The starting design is a 72-residue minibinder that rests mainly on its third helix against a bacterial type II toxin of the RelE/ParE family.

Target sequence: MSIVVKLTDRAHYDLQEIESYSLQRWGRKTANRYLEDIQTVLSLLQEKPDLLRHDPNISTPFKFYRVREHFLICTELEGVLVILTIKHGQLDLPSRILELEPTLLQEADLLHQRLEAAEKKRNRHPPQEISICRTGTCA

Starting design: MSKLEKILKEYIRFLKENRPDLTYEEKQAMYKRVSAIIDNDDDGDISDDEREYYRSVLRRHYLRFLYGEVDN

Along that helix, the binder's Glu52 hydrogen-bonds to the target's Asn32, while Arg59 and Arg60 form salt bridges with the target's Glu19. Near the helix's end, Tyr67 lies against the target's Val5, Leu7 and Leu42, pairing its backbone with Leu7. Nothing here was made or assayed, so every structure and binding effect is a prediction.

Each mutant is compared with the parent sequence, the best design so far. Mutated positions are always the binder's.

Q: What happens with Tyr53 to Arg, Tyr62 to Arg and Glu69 to Val?

A: The combination is predicted to be damaging. Arg53 brings positive charge beside the target's Arg28, and Val69, in the tail, trades a salt bridge with the target's Arg114 for packing. Arg62 settles against the target's Gln39, which loses its hydrogen bond from the binder's Tyr31. Any of these could contribute.

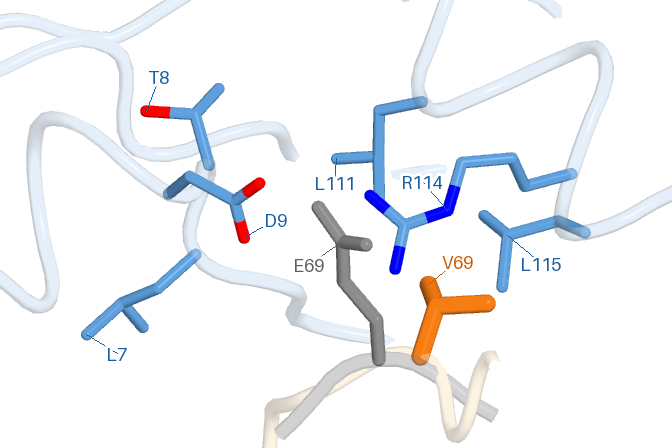
Glu69 to Val near the target's Asp9, Leu111, Arg114 and Leu115, with the old side chain gray, the new one orange and target residues blue. Here and below, any dashes link polar atoms that lie close in one sampled model; the text follows the consensus of the predictions, so the two can differ.

Q: How does Leu66 to Ala, late in helix 3, fare?

A: It is predicted to be advantageous and becomes the parent sequence. Position 66 loses a backbone hydrogen bond to the target's Lys6, while the binder's Tyr62 now packs against the target's Gln39. A smaller side chain may let the helix settle, though the contacts offer no clear explanation.

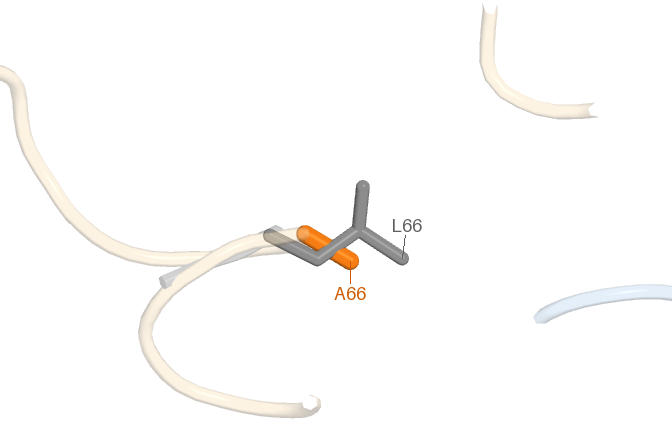
Leu66 to Ala, with no target residue near enough to draw.

Q: What about Arg60 to His, Tyr67 to Met and Glu69 to Lys?

A: This mutant is predicted to be severely damaging. His60 gives up the salt bridge to the target's Glu19. Met67 keeps the backbone pairing but loses the target's Val5, Ser43 and Gln46, which tyrosine reached in the parent sequence. Lys69 switches salt-bridge partners from the target's Arg114 to Asp9, and the binder shifts.

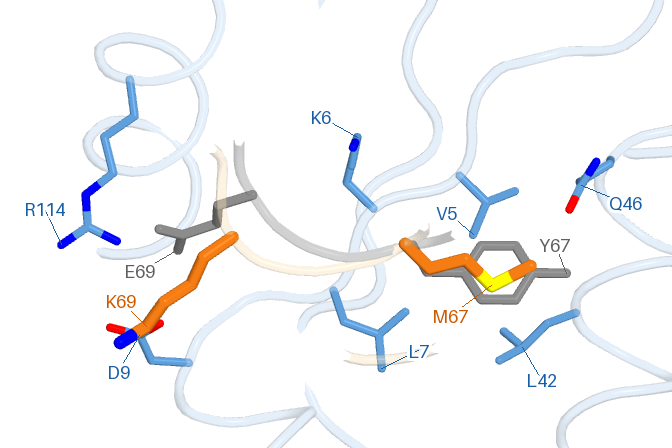
Tyr67 to Met and Glu69 to Lys among the target's Val5, Leu7, Asp9, Leu42 and Arg114.

Q: And Pro20 to Ala, Arg60 to Met and Glu69 to Pro?

A: Together they are predicted to be advantageous, and all are carried forward. Met60 replaces a salt bridge with packing across the target's Leu15, Gln16, Glu19 and Leu35, a partly greasy patch that plausibly suits a flexible, nonpolar chain. Pro69 gives up the Arg114 salt bridge but removes a negative charge near the target's Asp9. Ala20, in helix 1, only grazes the target's Arg122. The binder repositions, and the credit cannot be divided.

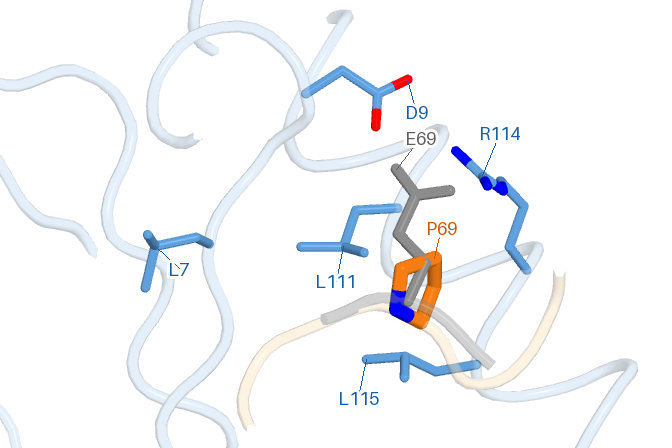
Glu69 to Pro beside the target's Asp9, Leu111 and Arg114.

Q: What does Tyr67 to Thr do?

A: The prediction is that it is damaging. Threonine keeps the backbone pairing with the target's Leu7 and adds a hydrogen bond to His12, but no longer reaches Val5 or Leu42. Covering those hydrophobic target residues seems to matter more than the new bond.

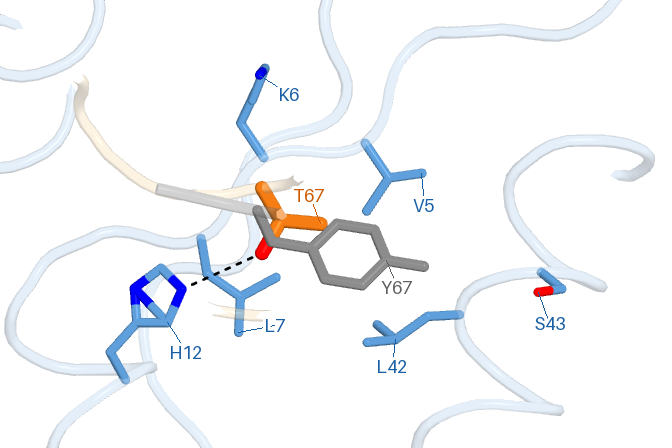
Tyr67 to Thr with the target's Val5, Leu7, His12 and Leu42.

Q: How do Ala20 to Leu and Arg59 to Lys work out?

A: The pair is predicted to be highly damaging. Yet Lys59, like the arginine, packs against the target's Leu35 and Glu36 and hydrogen-bonds to Gln39, while Leu20 gains a backbone hydrogen bond to the target's Arg122. These contacts do not explain the drop.

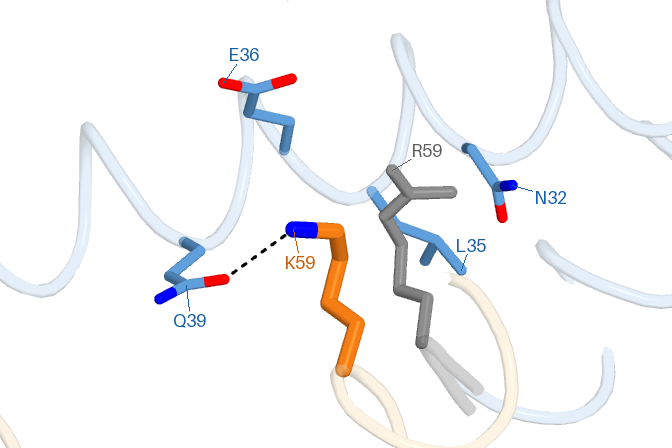
Arg59 to Lys near the target's Leu35, Glu36 and Gln39.

Q: What comes of Tyr24 to Ala, Arg55 to Leu and Arg59 to Gln?

A: A damaging effect is predicted. Ala24, in helix 2, loses the tyrosine's packing and hydrogen bond with the target's Gln46. Gln59 keeps the target's Leu35 but lets go of Glu36 and Gln39, while position 55 remains at the fringe. The binder shifts, and lost reach at 24 and 59 is a plausible cause.

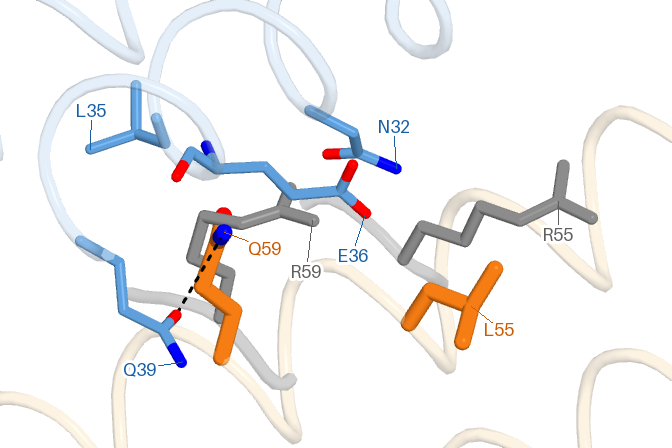
Arg59 to Gln and Arg55 to Leu alongside the target's Asn32, Leu35, Glu36 and Gln39.

Q: What if Tyr53 to His accompanies Tyr67 to Thr?

A: That is predicted to be very damaging. Thr67 again leaves the target's Val5 and Leu42, and the binder's Gly68 loses a backbone hydrogen bond to the target's Lys6. The drop exceeds that of Thr67 alone, suggesting an added cost from His53, although it still rests against the target's Arg28.

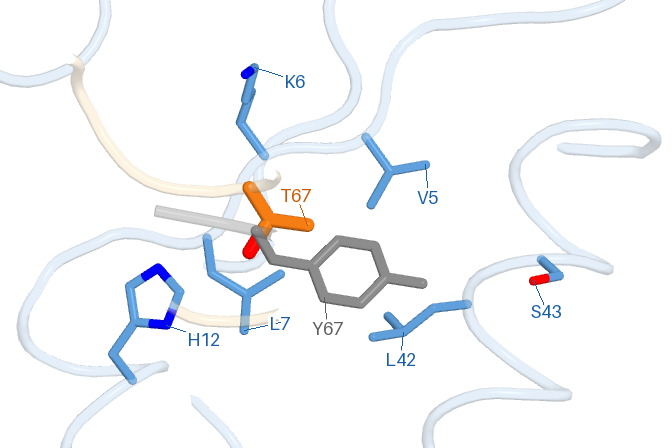
Tyr67 to Thr near the target's Val5, Lys6, Leu7, His12 and Leu42.

Q: How does the design take Met60 to Tyr with Arg64 to Gln?

A: These mutations are predicted to be damaging. Tyr60 retains only Gln16 from methionine's patch on the target, and the binder moves. Gln64 makes closer contact with the target's His12. A rigid ring may fit at 60 less well than a flexible chain, but neither mutation is isolated.

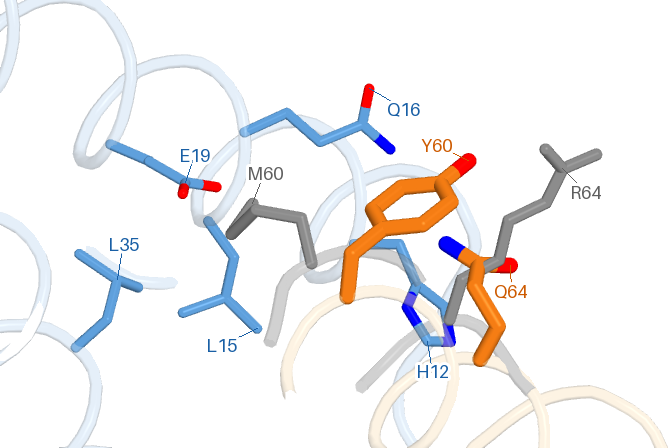
Met60 to Tyr and Arg64 to Gln facing the target's His12, Leu15, Gln16, Glu19 and Leu35.

Q: What is the effect of Asp21 to Tyr, in helix 1?

A: It is predicted to be tolerated, with no real gain, so the parent sequence stands. Aspartate only brushed the target's Arg122, whereas the ring lies against both Arg122 and His125. Extra contact with this target loop appears to be worth little.

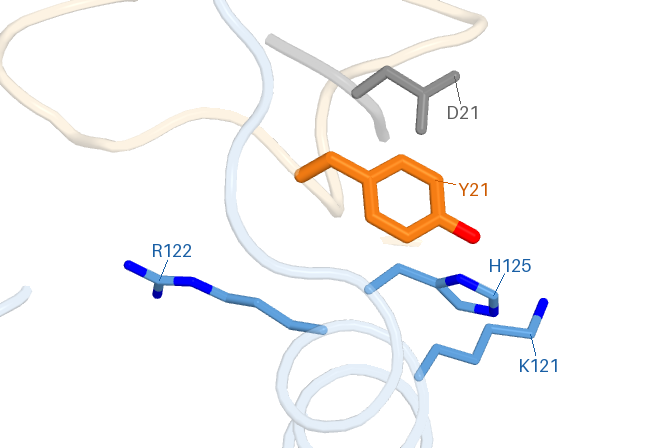
Asp21 to Tyr by the target's Lys121, Arg122 and His125.

Q: Where do Tyr24 to Phe and Val70 to Pro lead?

A: This pair is predicted to be advantageous, and both join the parent sequence. Phe24 still packs against the target's Gln46, without the hydrogen bond. Valine touched the target's Ala118, while Pro70 also reaches Arg114 and Leu115 and forms a backbone hydrogen bond to Arg114. Proline may stiffen the tail against this target helix, though Phe24 could share the credit.

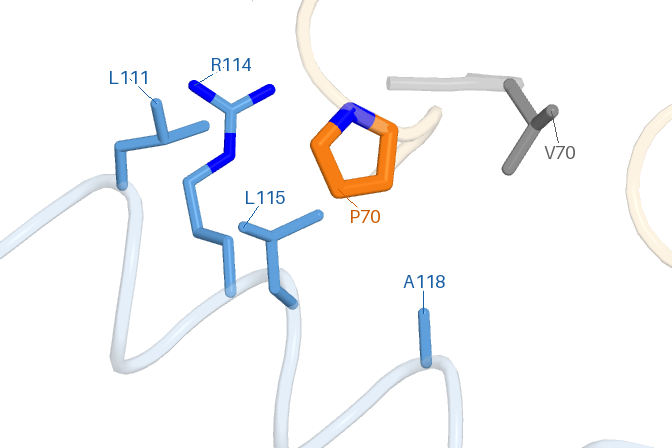
Val70 to Pro against the target's Arg114, Leu115 and Ala118.

Q: What about Tyr31 to Phe with Asn72 to Gln?

A: The mutant is predicted to be neutral and is not kept. Either ring at 31, in helix 2, packs against the target's Gln39, so the hydroxyl looks dispensable. The terminal residue 72 just skims the target's Arg114 in both versions.

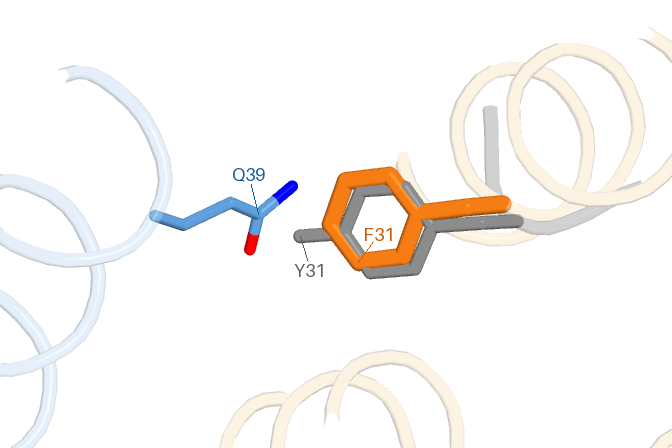
Tyr31 to Phe next to the target's Gln39.

Q: How do Glu52 to Pro, Tyr62 to Arg and Arg64 to Val fare?

A: They are predicted to be severely damaging, and no reliable bound arrangement emerges. In the parent sequence, Glu52 meets the target's Arg28, Lys29 and Asn32, Tyr62 meets Gln39, and Arg64 meets His12. Proline and valine both tend to disfavor helices, so helix 3 itself may suffer.

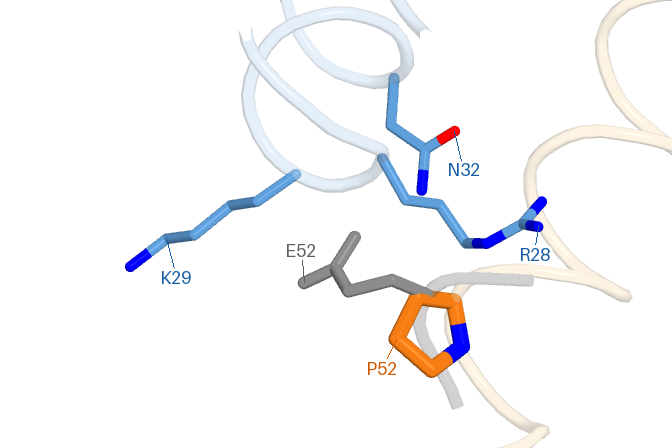
Glu52 to Pro with the target's Arg28, Lys29 and Asn32.

Q: What follows from Ile37 to Arg and Leu63 to Arg?

A: The predicted effect is strongly damaging, leaving the binder's placement uncertain. Ile37, in helix 2, lay against the target's Thr137, and Leu63, in helix 3, against Gln39. Long, charged side chains may be hard to accommodate at these nonpolar positions, and either could be responsible.

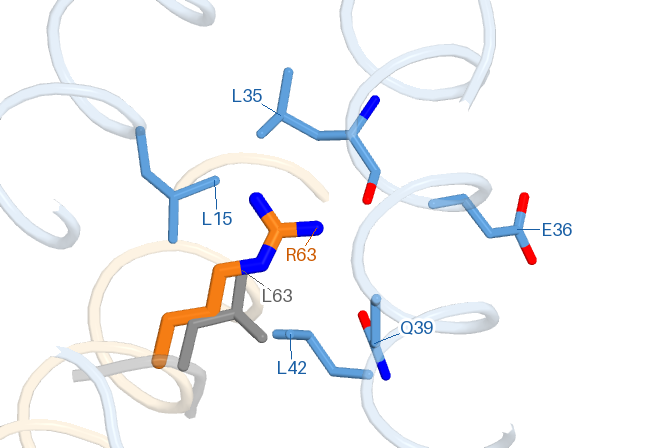
Leu63 to Arg, overlaid on the parent sequence's pose, near the target's Leu15, Leu35, Gln39 and Leu42.

Q: What does Tyr53 to Glu do?

A: This mutation is predicted to be tolerated, and the parent sequence stays. Glutamate packs against the target's Arg28 as tyrosine did, with no salt bridge despite the opposite charges. An aromatic ring seems unnecessary here.

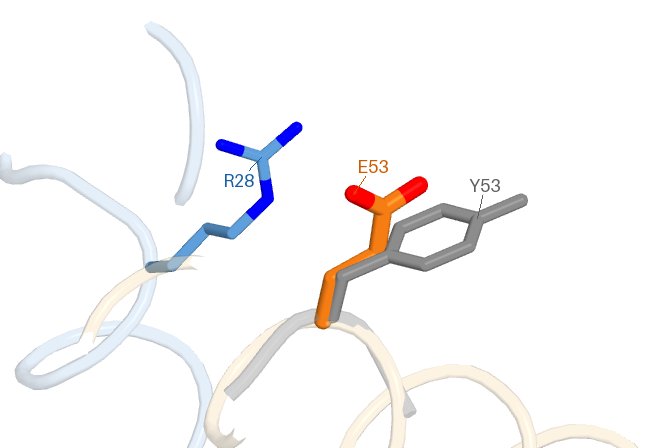
Tyr53 to Glu beside the target's Arg28.

Q: And Glu10 to Asn with Tyr67 to Phe?

A: The pair is predicted to be tolerated, without improving on the parent sequence. Asn10, in helix 1, loses touch with the target's Ser131 and Ile132. Phe67 preserves the packing on the target's Val5, Leu7 and Leu42 and the backbone pairing, suggesting that the ring matters more than its hydroxyl.

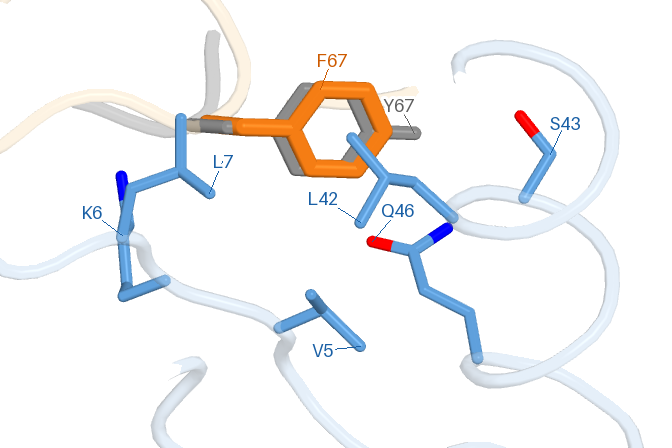
Tyr67 to Phe among the target's Val5, Leu7 and Leu42.

The best design overall carries Pro20 to Ala, Tyr24 to Phe, Arg60 to Met, Leu66 to Ala, Glu69 to Pro and Val70 to Pro. It is predicted to be far better than the start, with a confidently modelled interface.

Final design: MSKLEKILKEYIRFLKENRADLTFEEKQAMYKRVSAIIDNDDDGDISDDEREYYRSVLRMHYLRFAYGPPDN

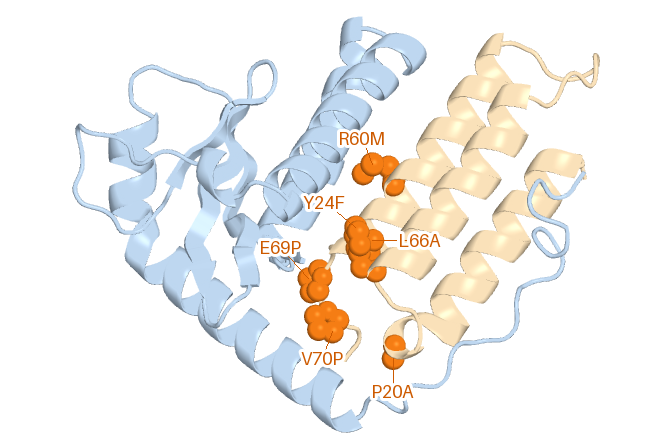
The whole final complex, with the target pale blue, the binder pale orange and the side chains that differ from the start as orange spheres.

For this target, the predictions favor an interface carried by helix 3 and the tail. Binder position 67 wants an aromatic ring over the target's Val5, Leu7 and Leu42, with its backbone paired to Leu7, and position 66 does better with alanine than leucine. On the evidence of combined mutations, they also favor methionine at 60 across the target's Leu15 and Leu35, arginine at 59 reaching Glu36 and Gln39, a ring at 24 against Gln46, and prolines at 69 and 70, the latter against Arg114, Leu115 and Ala118.

The predictions argue against threonine at 67 and, less directly, histidine at 53. Proline at 52 and arginine at 37, 62 or 63 also look risky, though each appeared only alongside other mutations. Added hydrogen bonds or loop contacts do not reliably help, and the favored designs give up several salt bridges while gaining close nonpolar packing.